The target is an Antitoxin SocA-like Panacea domain-containing protein from the TACK group.

Target sequence: MVLTGRLALLSRFIGFLEDRLGYQFKVEEEFDKRFRLQKYVFFARFFGLDLGYDFNLYMHGPYSPELAKDYYELSRWKVRPEGADLPCNFKAEEYVRLLLNKDDEWLEAAATILDVWENNKSKPGFDLNKLIHHVSTIKPHIGEDKIKGVIKDLKNSNLLS

Starting binder sequence: MSSFFSGKNKEKADKIVEEILEEALEDVKDDPEKVKKAKELAKKIAEAENDPEAFFDALFYLALVAEDEKSFKKIMKKIDKIIDLL

Predicted complex (target, then binder):
């Protein structure tokens, strides 16, 4: 069976995640796997792969119910169906370099930081200090030093510009 | 219930959730374990507060409980309508 459109691209991207990040696609049984897939897809657009999902900032960082619909659709398959190849403009090596071996707290913080930055960077007077303050307010359990460390990681990957 | 819908959209979403529950329970009515699971998911949907991930997770899992392909597609289409109300 051959998928087309957005589901095909998502299926191929999940295969990439399994191959390069050690991701295990078990979204219907494990919150961690659903949480991580949401963040992994959110990050992809910053590396040249836009899967076409709309994300909004909620309690656990950026989330797309349209993405959830699609990965629940895919979870019905006993064998992951073949998908389209990933676009050649996807910066896969840079993506893996940033995201490999990152834990859930790092992923939530990084995704939240990127979302807040992208939505506010064009506003007059918005800078990194305001970013840190805003994210500290949204994520009060994460210390400012950790937020600064995540920002450094993102800047080293040429994000937050 | 869910604080992430606006006032009038919350009422619309609640009505669609009830339609989904009726569809799912009718589909699995002859399987007591699936009826029990559907009722557990209904409780999770009602208890989700400012947590759209928990809300939609329970709705999508309710679609998976339905064994009939037609019912699954109908429920997923209704969930799309709820997503549009965000």
């Amino acid at each position: 069976m051959v998928l087309t459109g957005r589901l095909a691209l998502l299926s191929r991207f999940i295969g990439f995640l399994e191959d390069r990040l050690g991701y295990q696609f078990k979204v219907e049984e494990e919150f961690d796997k659903r949480f991580r897939l949401q963040k992994y897809v959110f990050f992809a657009r910053f590396f040249g792969l836009d899967l076409g999902y709309d994300f909004n900032l909620y309690m656990h960082g950026p989330y797309s119910p349209e993405l959830a619909k699609d990965y629940y659709e895919l979870s019905r398959w006993k064998v992951r169906p073949e998908g389209a190849d990933l676009p050649c403009n996807f910066k896969a090596e840079e993506y893996v370099r940033l995201l490999l071996n990152k834990d859930d707290e790092w992923l939530e913080a990084a995704a939240t930081i990127l979302d807040v930055w992208e939505n506010n960077k064009s506003k007059p007077g918005f800078d990194l200090n305001k970013l840190i303050h805003h994210v500290s307010t949204i994520k009060p359990h994460i210390g400012e030093d950790k937020i600064k460390g995540v920002i450094k990681d993102l800047k080293n990957s040429n994000l937050l510009s | 219930m869910s604080s992430f819908f606006s006032g009038k959209n919350k009422e619309k979403a609640d009505k669609i959730v009830e339609e989904i529950l009726e569809e799912a329970l009718e589909d699995v009515k002859d399987d007591p374990e699936k009826v029990k699971k559907a009722k557990e998911l209904a409780k999770k949907i009602a208890e989700a507060e400012n947590d759209p991930e928990a809300f939609f997770d329970a709705l999508f899992y309710l679609a998976l409980v339905a064994e009939d392909e037609k019912s699954f597609k109908k429920i997923m289409k209704k969930i799309d309508k709820i997503i549009d109300l965000l």

All structures and effects on binding described here come from computer prediction, not from laboratory measurement.

## Design 1: F72Q

Would swapping the starting binder for its F72Q variant improve predicted binding?

Result: No, it is a large setback. In helix 4 of the binder, F72 packs against target E73 and R76. Glutamine hydrogen-bonds to R76 instead, and binder M76 loses its contact with target K69. New contacts elsewhere do not compensate, which suggests that nonpolar packing matters more here than a hydrogen bond.

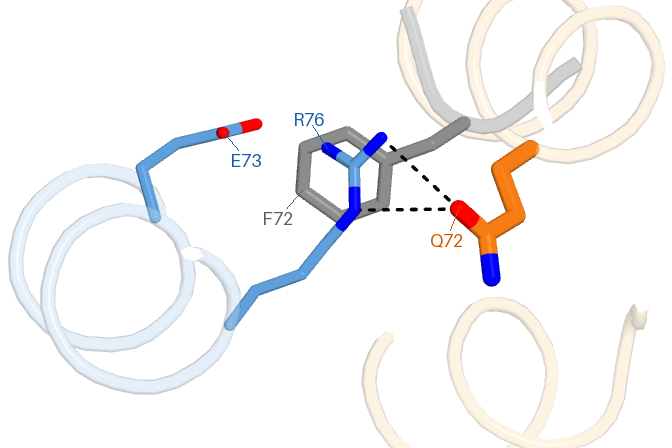
F72Q beside target E73 and R76, with the old side chain gray, the new one orange and target residues blue. In every panel, a dashed line is a polar contact in that particular model; only those that persist from model to model count as bonds in the text.

## Design 2: F60Y

Should F60Y be avoided?

Result: Yes, predicted binding drops sharply. Binder F60, in helix 3, lies against target A68, K69 and Y72. Tyrosine keeps this packing and adds a hydrogen bond to the backbone of target P65, so the contacts alone do not explain the drop. The hydroxyl may be costly to bury.

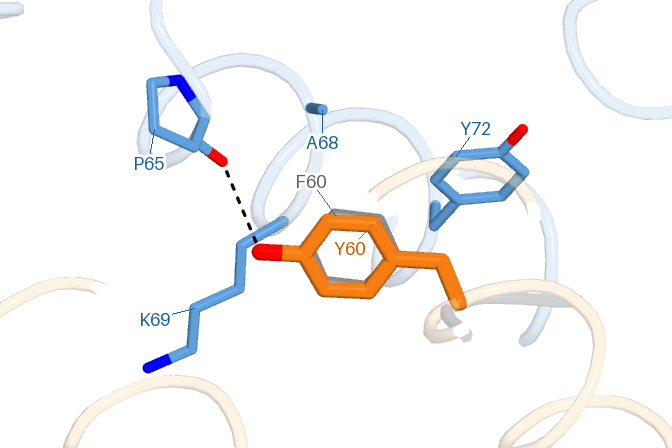
F60Y with target P65, A68, K69 and Y72.

## Design 3: L86F

If the binder acquires L86F, which way does predicted binding move?

Result: Probably nowhere. L86, the binder's last residue, only grazes target Y58 and P65. The larger phenylalanine packs against both, but extra contact at this tip seems to add little.

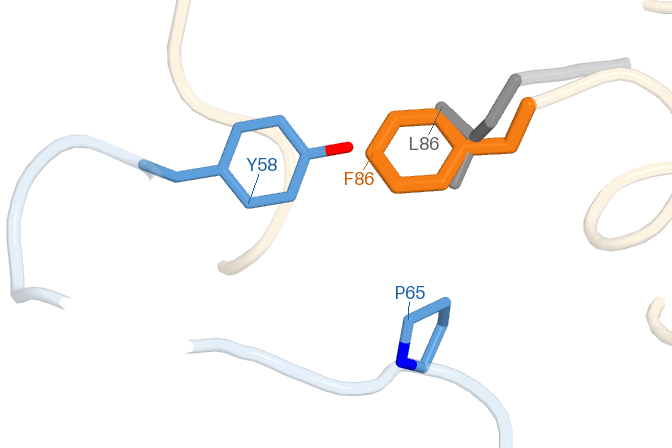
L86F with target Y58 and P65.

## Design 4: I83V

In which direction does I83V shift predicted affinity?

Result: Downward. Binder I83, in helix 4, rests on target P65 and E66. Valine, one carbon smaller, reaches only P65, so the fuller side chain probably covers this patch better.

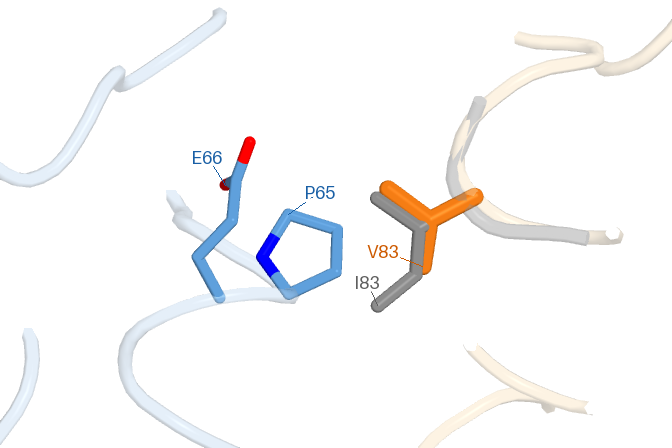
I83V with target P65 and E66.

## Design 5: D80W

Would D80W disrupt binding?

Result: Yes, severely, according to the prediction. Binder D80, in helix 4, packs against target K69 and forms a salt bridge with it. With tryptophan, the binder docks differently, and W80 lies against target E28, Y72 and R76. The bulky, rigid ring may not fit the original arrangement.

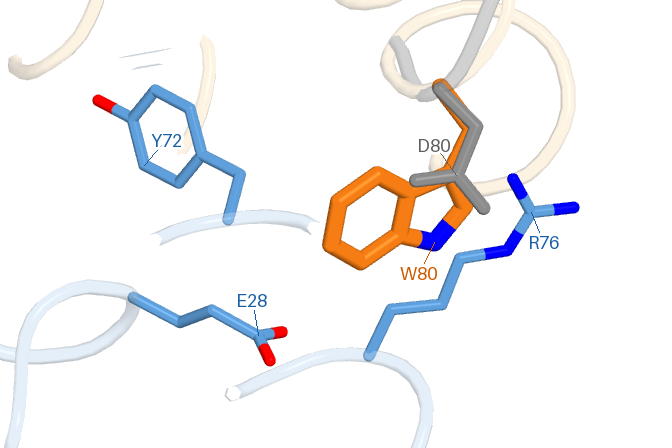
D80W with target E28, Y72 and R76, the old binder laid onto the new pose.

## Design 6: E69W

Would trading the best design so far for its E69W variant improve binding?

Result: No, a major setback is predicted. Binder E69, in helix 4, forms a salt bridge with target R76. The tryptophan variant cannot be placed reliably on the target, so its contacts are unknown. Lost charge pairing, added bulk or both could be responsible.

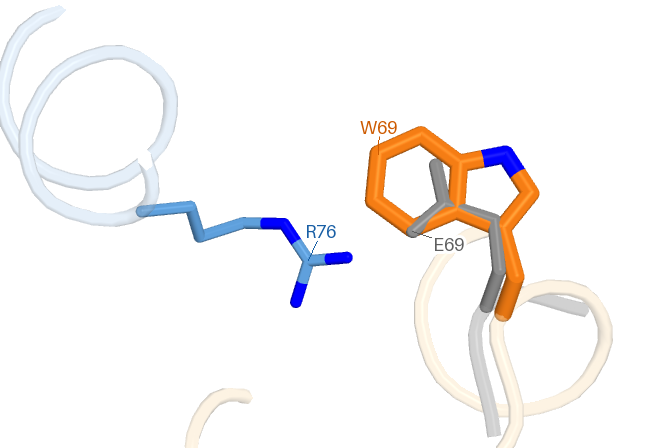
E69W near target R76, the variant laid onto the earlier design's pose.

## Design 7: D80S

Should D80S be avoided?

Result: No, it boosts predicted binding. Serine gives up the salt bridge to target K69 but still touches that residue. Elsewhere, binder Y61 gains hydrogen bonds to target R34 and the backbone of target E28. The salt bridge appears dispensable, and a small side chain may let the binder settle better. D80S is carried forward in the new best design so far.

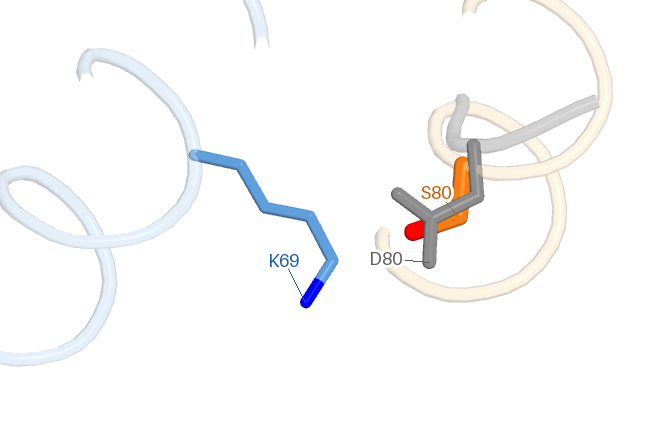
D80S with target K69.

## Design 8: L64M

Suppose the best design so far acquires L64M: where does binding go?

Result: Steeply downward, the prediction says. Binder L64, in helix 3, nestles against target E28, Y72 and R76. With methionine, no trustworthy binding arrangement emerges. Both side chains are hydrophobic, so leucine's compact, branched shape may be what this spot needs.

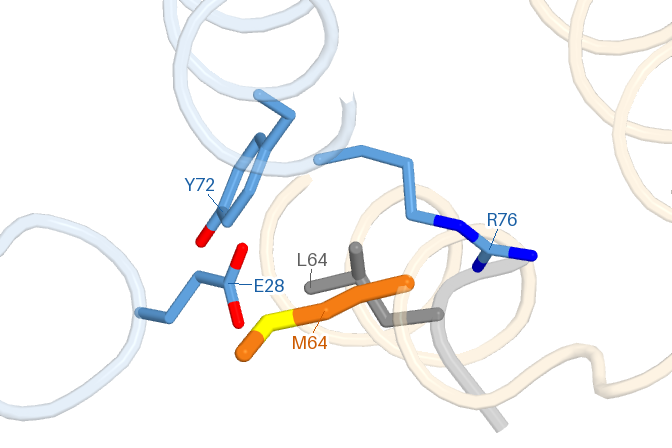
L64M near target E28, Y72 and R76, the variant laid onto the earlier design's pose.

## Design 9: E53M

Which way is E53M expected to shift affinity?

Result: Downward; affinity likely drops. Binder E53, in helix 3, lies against target H60 and Y63. Methionine keeps Y63 but trades H60 for target F31, while binder E69 gains contact with target W77. The loss of the H60 contact or of the negative charge may outweigh the new packing.

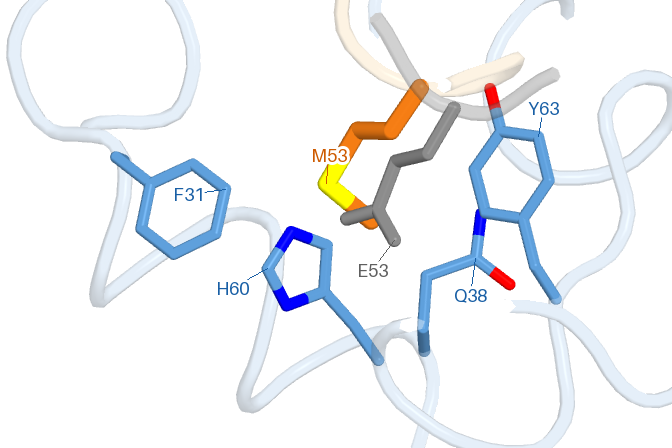
E53M with target F31, Q38, H60 and Y63.

## Design 10: F56A

Would F56A disrupt binding?

Result: Yes, predicted binding suffers heavily. The ring of binder F56, in helix 3, sits against target Y63 and P65, and aromatic rings pair well with both tyrosine and proline. Alanine removes the ring, and the binder's placement becomes uncertain, suggesting that F56 is an anchor.

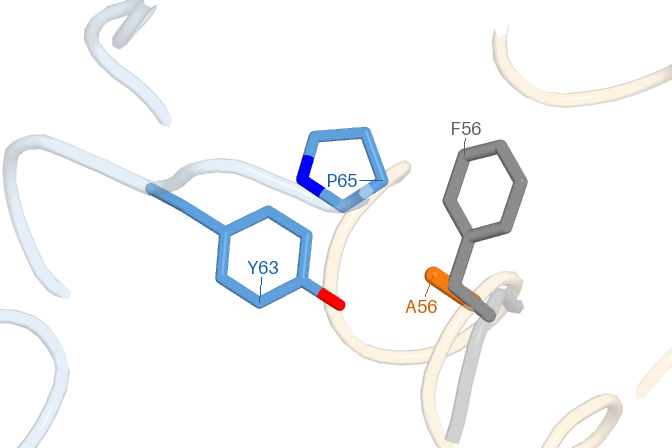
F56A near target Y63 and P65, the variant laid onto the earlier design's pose.

## Design 11: Y61K

Would replacing the best design so far with its Y61K variant improve binding?

Result: Yes, an improvement is predicted. Binder Y61, in helix 3, packs against target E28 and hydrogen-bonds to its backbone and to target R34. Lysine gives these up and lies against target Y72, while binder E69 gains contact with target W77. The new packing may help, but lysine also brings a positive charge close to R34, so the contacts do not fully explain the gain. Y61K joins D80S in the best design so far.

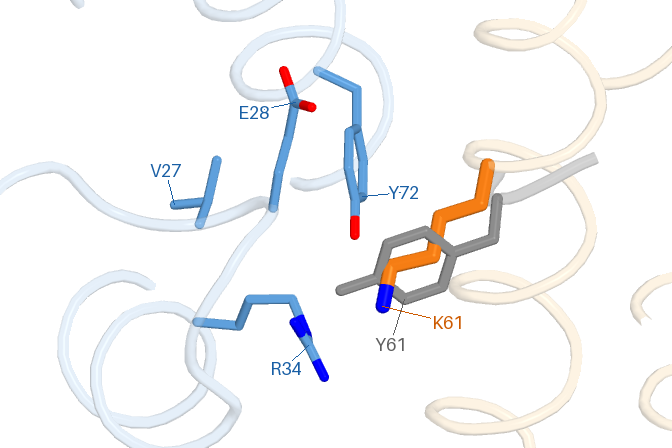
Y61K with target V27, E28, R34 and Y72.

## Design 12: D57Y

Is D57Y a mutation to avoid?

Result: Yes, predicted binding falls. Binder D57, in helix 3, forms a salt bridge with target R34 and a hydrogen bond to target Y72. Tyrosine merely packs against R34. Binder E53 takes over the salt bridge but leaves target H60, and binder K61 leaves Y72. Aspartate's polar contacts seem hard to replace.

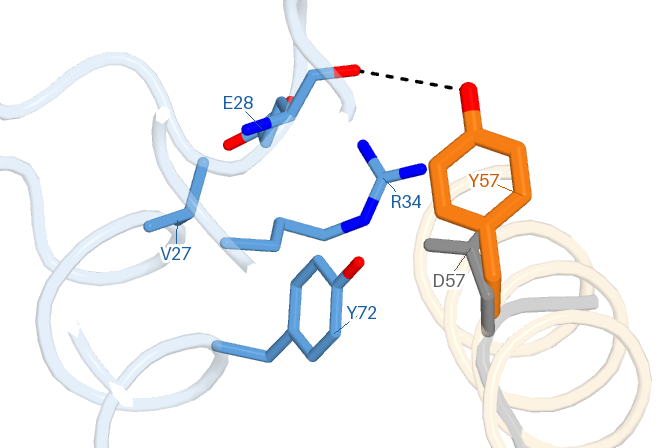
D57Y with target V27, E28, R34 and Y72.

## Design 13: E67A

If the best design so far takes on E67A, which way does binding move?

Result: Predicted binding stays about flat. E67, in the binder loop between helices 3 and 4, only brushes target R76, and alanine makes no lasting contact. Binder A66 loses its backbone hydrogen bond to R76, and binder E69 leaves target W77, with little apparent cost. The mutation is not kept.

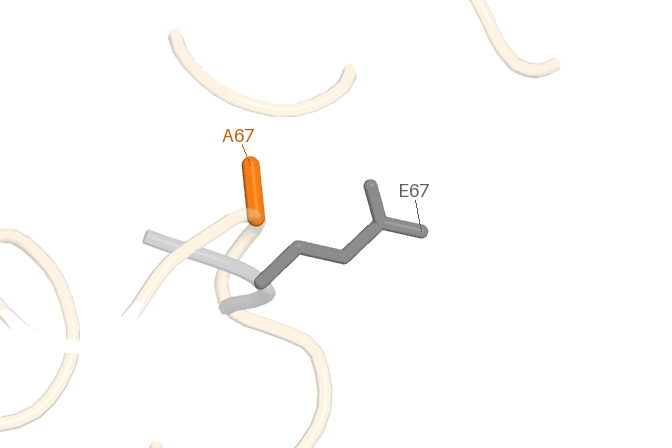
E67A, with no target residue close enough to be drawn.

## Design 14: D57F

In which direction does D57F move predicted affinity?

Result: Far downward. Like tyrosine, phenylalanine packs against target R34 but loses the salt bridge and the hydrogen bond to target Y72. Binder E53 and K61 shift much as they do with D57Y. Both results point to a need for a small acidic residue, though the contacts do not show why phenylalanine fares worse.

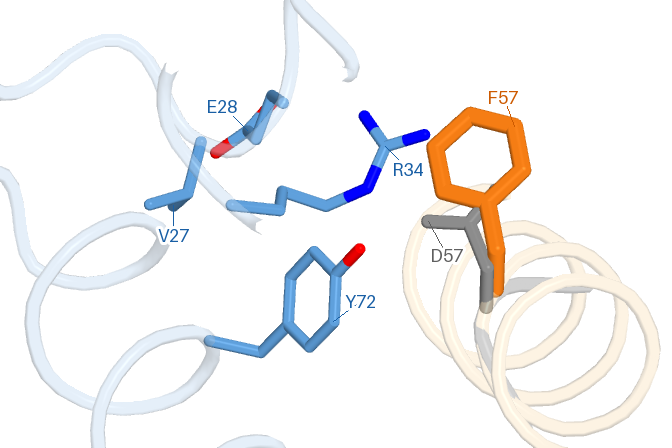
D57F with target V27, E28, R34 and Y72.

## Design 15: S80R

Would S80R disrupt binding?

Result: No, predicted binding looks undisturbed. Binder S80 by now barely reaches target K69. Arginine packs against target K69 and E66 and forms a salt bridge with E66, but it also approaches the positive target R6, and binder E69 leaves target W77. These effects may cancel, and serine stays. Unlike tryptophan, a long but flexible side chain seems to be tolerated here.

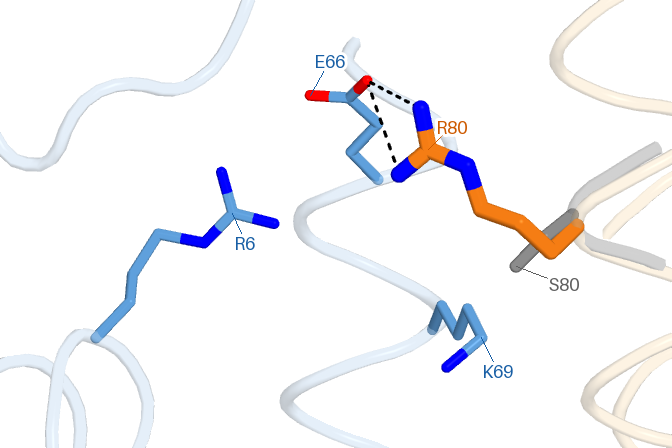
S80R with target R6, E66 and K69.

## What this target wants

The best design overall carries Y61K and D80S, and is predicted to bind far better than the starting binder.

Final binder sequence: MSSFFSGKNKEKADKIVEEILEEALEDVKDDPEKVKKAKELAKKIAEAENDPEAFFDALFKLALVAEDEKSFKKIMKKISKIIDLL

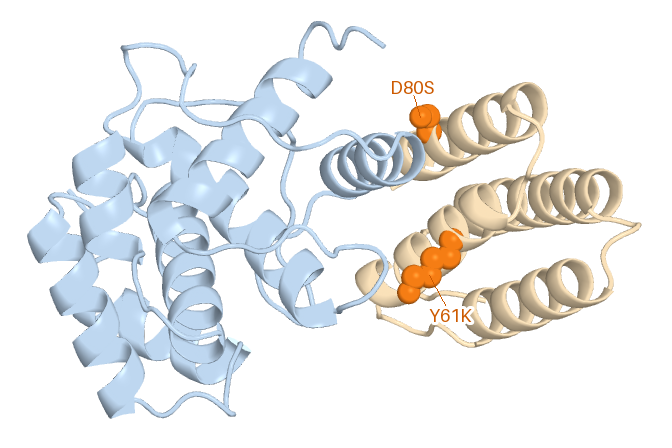
The whole final complex, with the target pale blue, the binder pale orange and the side chains that differ from the start as orange spheres.

The predictions favor well-fitted nonpolar side chains on binder helices 3 and 4: F56 on target P65, F60 on target A68, K69 and Y72, L64 on target E28, Y72 and R76, F72 on target R76, and I83 on target P65 and E66. They also favor acidic residues at binder D57, facing target R34, and binder E69, facing target R76, along with glutamate over methionine at binder position 53.

At binder position 61, lysine is predicted to do better than tyrosine. At position 80, serine beats aspartate, and arginine does about as well as serine. The substitutions tried at binder positions 67 and 86 make little predicted difference.

The predictions argue against shrinking binder F56 or I83, replacing L64 with methionine, adding polar groups at F60 or F72, and placing aromatic rings at binder positions 57, 69 or 80.